The target was a condensation domain-containing protein from Rhodoferax antarcticus: MNFVVLAERTAALAPERIRRALKTVQQEHALLQTQTSWTQENGLRFEPAPGALIELHCHQSSAEHWPGLIEHELSSPFAPGTAPLMRCVYIEVATADAPASAAPSCVLALTFHHSIADGRSGTDILRHQLSLIASGNPNPNPN

The starting binder was a nanobody, numbered sequentially along its chain: DVQLQASGGGSVQAGGSLRLSCVASQNIDSLESIGWYRQVPGSQRERVALIRRRMYYYAGSVEGRFTISRDNAKNSIYLQMNNLKPEDSAVYYCRARLGRPYWGQGTQVTVSS

Computed backbone of the complex, before any changes:
């Protein structure tokens, strides 16, 4: 039912930078400012939902368990009449003694209602968000 | 058995683009997963991008520059590779899983600076 795109990363992202990027992404993509509605006369429709914020959900997980969080995103529907039709999940992955070749240090995932995204459009939105996070990153260690 | 035929590799200057194609012997939706891996000599194959049901996975080193897509009517997946860098040079393999992994023939990508 849902559609999920994600990037596995070796470097952590600051949640505040993710939230700022989400705000810009939402403003620049009209379908991220909509909700579904149902009426007897018109059936299922998309309606504007200004002011509905995409929330960032942060998790701590492990190399073994983080894929289950993504499976959960795929199977967790958007309730009828809700907005926005996208969720953002940021997972920090414990990489203690895990093999370096197999495990990311973090995962950024976007979940879409299937009606507003496909593989190309979901990837484009993910690309846009990652670009905004990178460009807004002040140099944390100039020294 | 799943048979995979990869193509589209070649040589390109840094900053260029290539599009890889992989044709599967059966419907993409019948597979547990399908995607692209790459290998530099002396290293293990690394996952580049993967489709698993309605989940699209990207490696951190390539997100933002690469896009995986599919065309179910042609039993095919693609990898659009933009803004290529010399470190993207590798043999690229198509891989599908259905009970076990199946690999296509590699296609060489060479990015020169």

All structures and outcomes here came from computational predictions assessed at the interface, not from measurements.

The first mutant carried Y56K in the binder's CDR2. Tyr56 had rested against the target's Phe3, Val5 and Gly119, forming backbone hydrogen bonds with Val4 and Leu6. The swap was predicted to weaken binding greatly. No reliable binding pose emerged, probably because a charged lysine suited this nonpolar patch poorly.

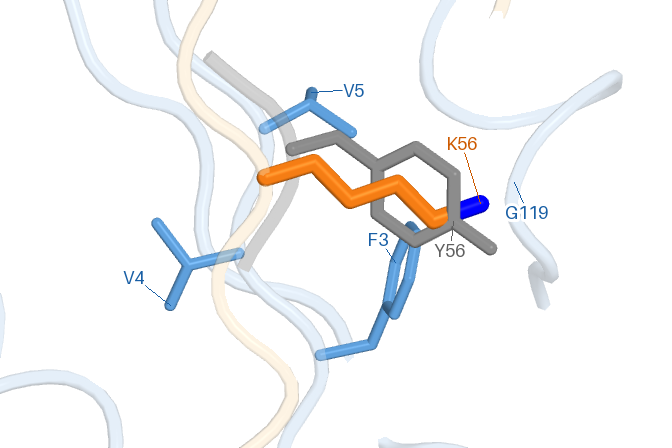
Y56K, with the old side chain in gray, the new one in orange, and target residues Phe3, Val4, Val5 and Gly119 in blue. Only one of the repeated predictions is pictured each time, with dashes for its possible hydrogen bonds; the text goes by what most predictions agree on, which may be fewer bonds.

Y56G removed the same ring from the target's Phe3, Val5 and Gly119. This was computed to be highly unfavorable, leaving the binder's placement uncertain. Glycine can still form backbone hydrogen bonds, but it likely cost both packing and strand rigidity.

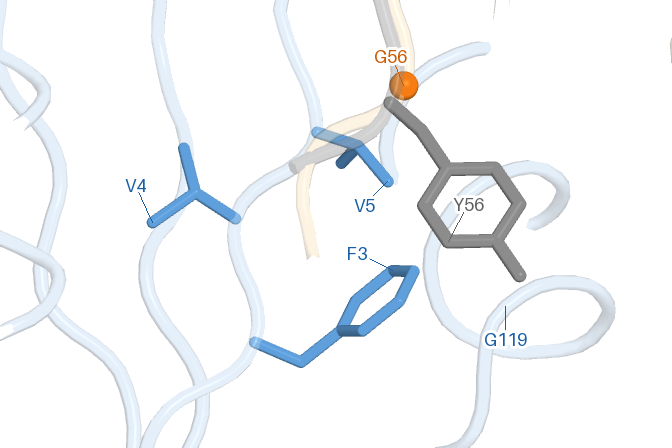
Y56G beside target residues Phe3, Val4, Val5 and Gly119.

I34M changed a CDR1 residue that had no consistent contact with the target. It was predicted to strengthen binding, and this mutant became the working design. Met34 made no lasting contact either, although the binder's Glu63 gained packing against the target's Arg9. The benefit may have been indirect, arising within the nanobody's fold.

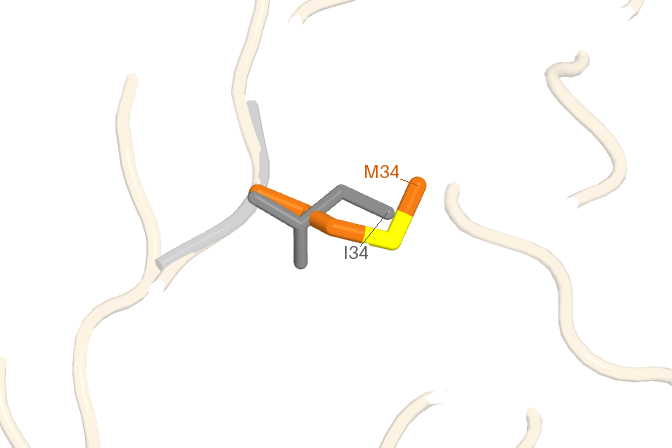
I34M, with no target residue near enough to be drawn.

The next mutant combined E32D and R54M. Glu32 had no regular target partner, while Arg54 lay against the target's Phe3 and hydrogen-bonded to the backbones of Met1 and Val4. Predicted binding was essentially unchanged, and neither swap was kept. Asp32 stayed disengaged, and Met54 lost only the Met1 bond, suggesting that this bond mattered little.

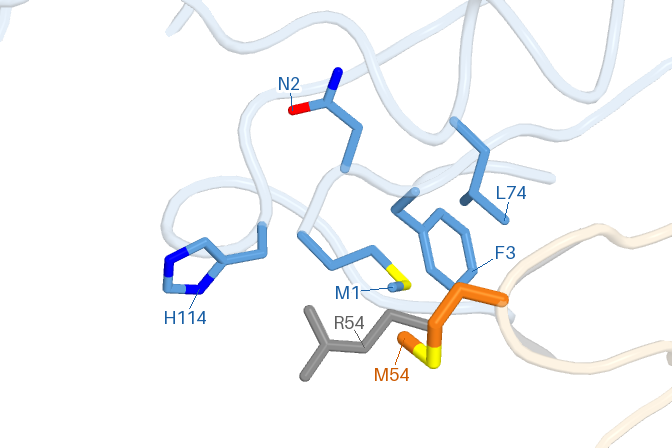
R54M amid target residues Met1, Asn2, Phe3, Leu74 and His114.

Y56L and Y58D replaced two tyrosines. Tyr56 had covered the target's Phe3 patch, while Tyr58 packed against and hydrogen-bonded to the target's Thr123 and paired with the backbone of Leu6 and Glu8. Together the swaps were predicted to diminish binding sharply. No dependable pose remained. Losing either ring, or burying an aspartate, could have been responsible.

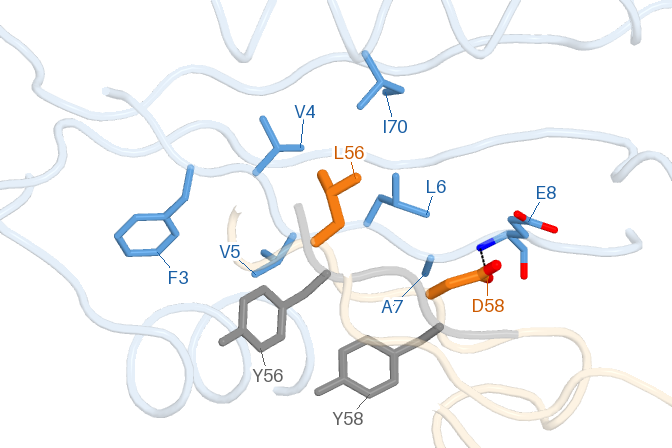
Y56L and Y58D alongside target residues Phe3 through Glu8 and Ile70.

Y56D came paired with Y57F. Tyr56 had touched the target's Phe3, Val5 and Gly119, and Tyr57 its Leu6 and Trp66. The pair was computed to be strongly unfavorable, and the complex could not be modelled with confidence. A charge at position 56 seemed a likelier cause than the lost hydroxyl at 57, though this mutant did not separate them.

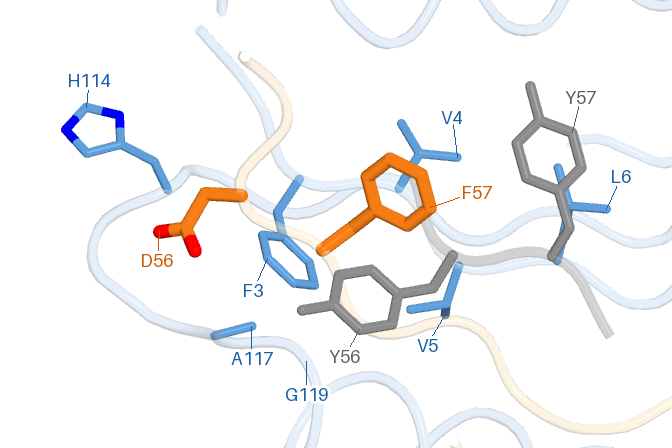
Y56D and Y57F overlaid on the earlier pose, near target residues Phe3 through Leu6 and Gly119.

Another mutant joined M55Y with Y56L. Met55 had nestled among the target's Val4, Ile70, Glu71 and Leu74, with Tyr56 on the Phe3 patch. Binding was predicted to weaken severely, and no clear docking arrangement was found. Crowding at 55, reduced packing at 56, or both may have disturbed the strand pairing.

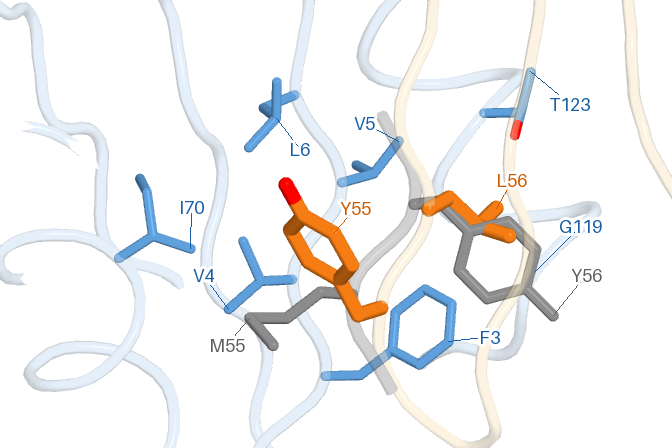
M55Y and Y56L with target residues Phe3 through Leu6, Ile70, Gly119 and Thr123.

R53Y and R54I exchanged adjacent arginines. Arg53 had formed a salt bridge with the target's Glu71, and Arg54 had contacted its Met1, Phe3 and Val4. The combination was computed to be very unfavorable and gave no trustworthy pose. Since methionine had been tolerated at 54, losing Arg53's charge was a plausible cause, although isoleucine might also have fitted badly.

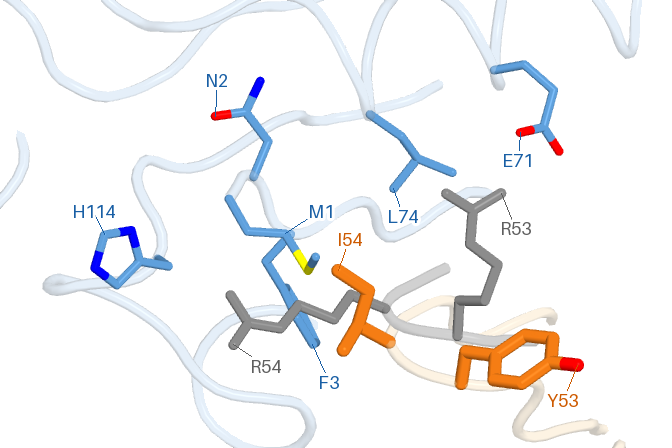
R53Y and R54I near target residues Met1, Phe3, Glu71 and Leu74.

R54S and Y58D altered the residues lying against the target's Phe3 and Thr123, respectively. They were predicted to diminish binding greatly, and the binder found no well-defined position. Both mutants containing Y58D had now fared poorly, which cast suspicion on the aspartate, but it was never tested alone.

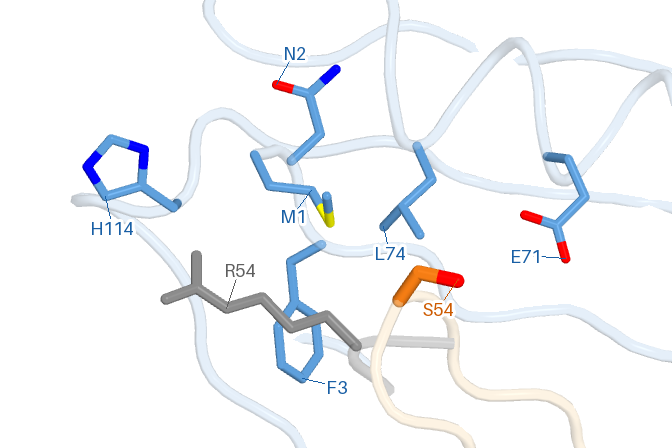
R54S overlaid on the earlier pose, near target residues Met1, Phe3, Glu71 and Leu74.

Y56F removed the hydroxyl from the ring facing the target's Phe3, Val5 and Gly119. The swap was computed to be roughly neutral and was not adopted. Phe56 retained the tyrosine's contacts, though elsewhere the binder lost Arg54's bond to target Met1 and Glu63's packing on target Arg9. The ring therefore appeared to be the important part.

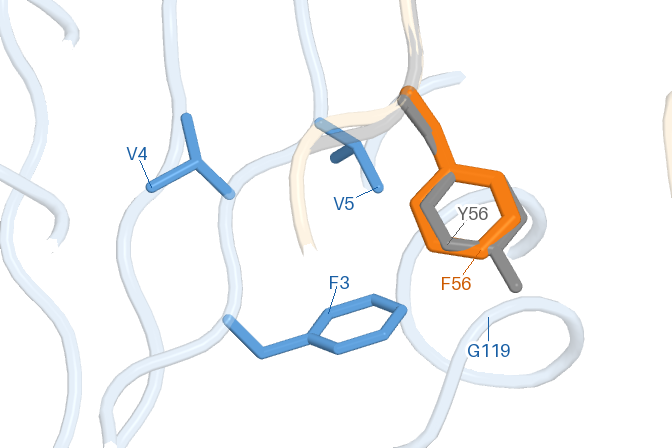
Y56F facing target residues Phe3, Val4, Val5 and Gly119.

R52Q and R54Y were tried together. Arg52 had made a salt bridge to the target's Glu71, while Arg54 met its Met1, Phe3 and Val4. This mutant was predicted to weaken binding substantially. Gln52 had no stable partner, whereas Tyr54 packed against Met1 and Phe3 and kept the Val4 backbone bond. The binder's Met55 also lost contact with Glu71, and its Tyr58 gained packing on target Val5. The broken salt bridge offered the simplest explanation, without excluding an effect of Tyr54.

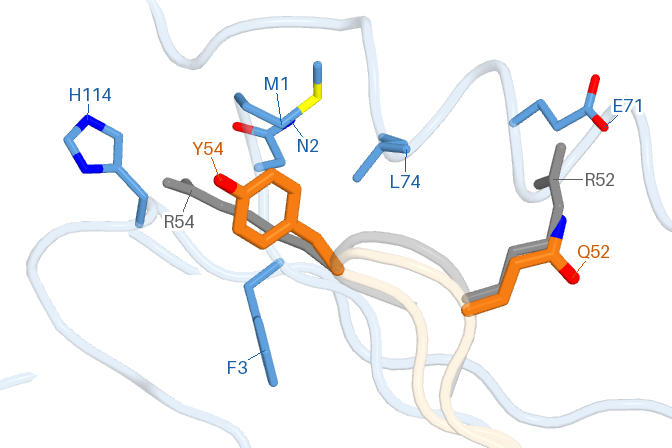
R52Q and R54Y with target residues Met1, Phe3, Glu71 and Leu74.

Y56A put a methyl group where the ring had met the target's Phe3, Val5 and Gly119. It was computed to be markedly unfavorable, with no convincing pose. Nonpolar character alone apparently could not replace a broad aromatic surface.

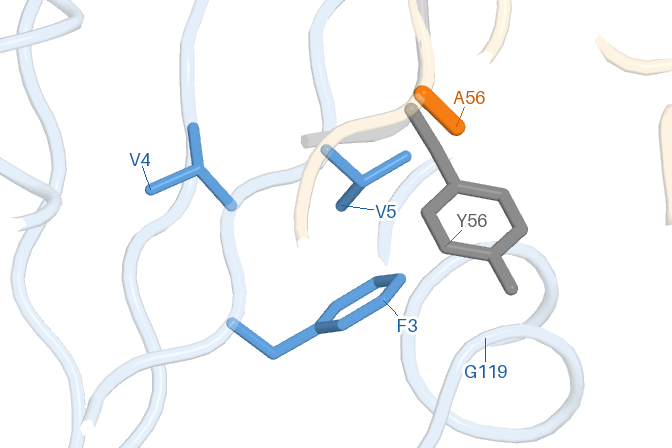
Y56A next to target residues Phe3, Val4, Val5 and Gly119.

M55I was combined with L98D in CDR3. Met55 had touched the target's Val4, Ile70, Glu71 and Leu74, while Leu98 had no persistent contact. The pair was predicted to boost binding, and both swaps joined I34M in the working design. Ile55 kept the nonpolar partners but not Glu71, Asp98 remained unengaged, and the binder's Arg54 lost its bond to target Met1. Isoleucine may have stiffened the strand, or aspartate may have suited an exposed site, but the contacts did not show which swap helped.

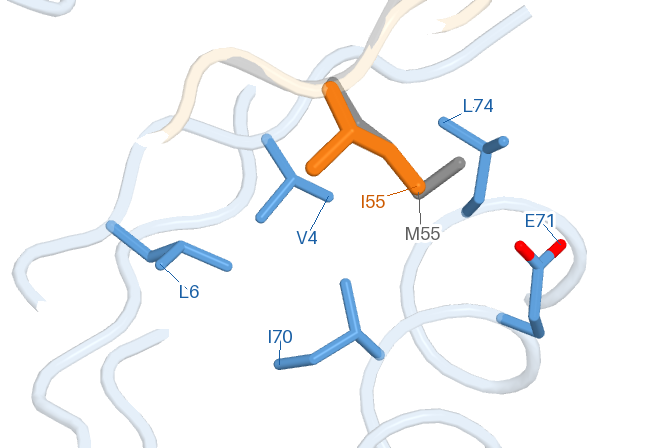
M55I among target residues Val4, Leu6, Ile70, Glu71 and Leu74.

I55Y then placed a ring where isoleucine had touched the target's Val4, Ile70 and Leu74. It was predicted to diminish binding steeply. The binder could no longer be placed reliably, perhaps because tyrosine was too bulky for this space between strand and helix.

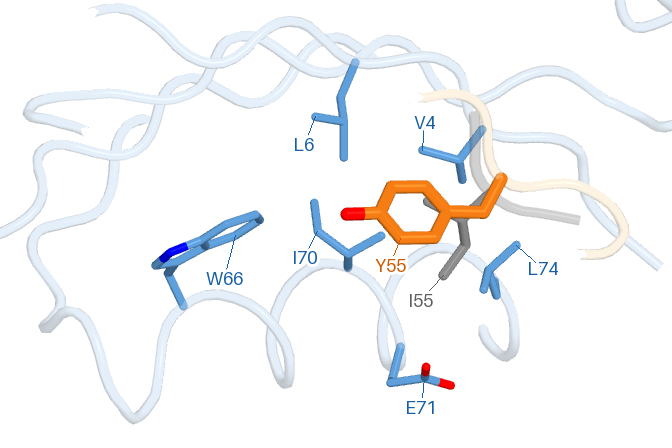
I55Y near target residues Val4, Trp66, Ile70 and Leu74.

I55W offered tryptophan to the same target residues, Val4, Ile70 and Leu74. The swap was computed to be highly unfavorable. Trp55 kept Val4 and Ile70, left Leu74, reached the target's Leu6 and Trp66, and hydrogen-bonded to its Glu71. The binder's Tyr57 gained contacts with target Glu8, but Arg52 lost its salt bridge to Glu71. The large ring probably displaced interactions worth more than those it added.

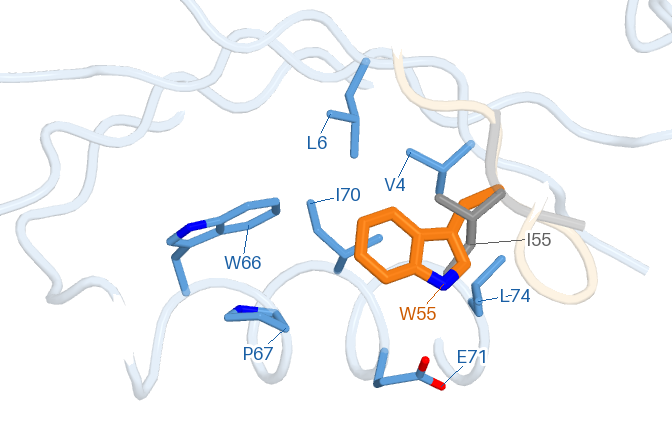
I55W among target residues Val4, Leu6, Trp66, Ile70, Glu71 and Leu74.

Y57S shortened a side chain that had leaned on the target's Leu6. Predicted binding stayed about the same, and the working design was retained. Ser57 still touched Leu6, although the binder's Ile55 lost contact with target Val4. The ring at 57 thus seemed dispensable.

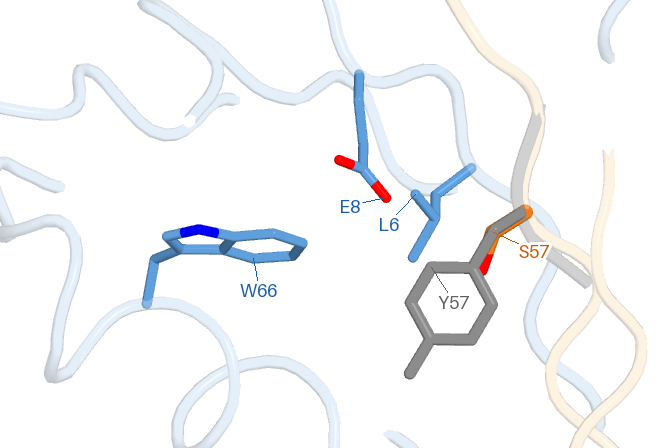
Y57S beside target residues Leu6, Glu8 and Trp66.

The best design overall carried I34M, M55I and L98D and was predicted to bind far better than the starting nanobody: DVQLQASGGGSVQAGGSLRLSCVASQNIDSLESMGWYRQVPGSQRERVALIRRRIYYYAGSVEGRFTISRDNAKNSIYLQMNNLKPEDSAVYYCRARDGRPYWGQGTQVTVSS

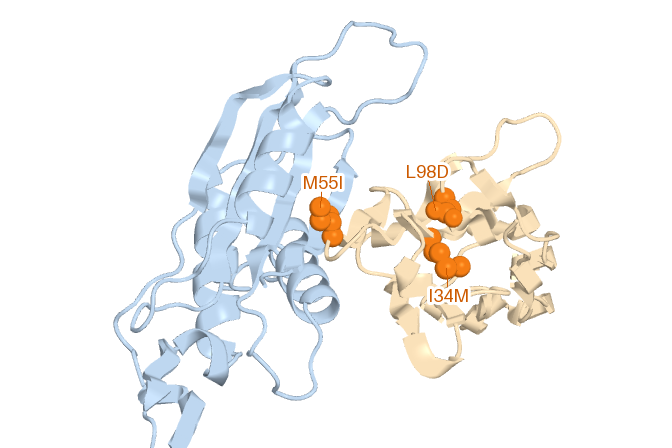
The whole final complex, with the target in pale blue, the binder in pale orange, and side chains differing from the start as orange spheres.

The predictions favored a binder that paired with the target's strand at Val4, Leu6 and Glu8 through the backbone of its own positions 54, 56, 58 and 60. Along this stretch they favored an aromatic ring at 56, either tyrosine or phenylalanine, and a medium-sized nonpolar residue at 55, either isoleucine or methionine. Paired swaps also argued, less directly, for keeping Arg52 and Arg53 opposite the target's Glu71, and Tyr58 against its Thr123. Position 54 accepted methionine, and 57 accepted serine.

The binder's framework added contacts that no swap tested: Arg47 and Glu63 formed salt bridges with the target's Glu8 and Arg9, and Gly64 and Thr67 hydrogen-bonded to its Arg127. The changes to avoid, as predicted, were small or charged residues at 56, bulky rings at 55, and probably aspartate at 58 or any loss of positive charge at 52 and 53.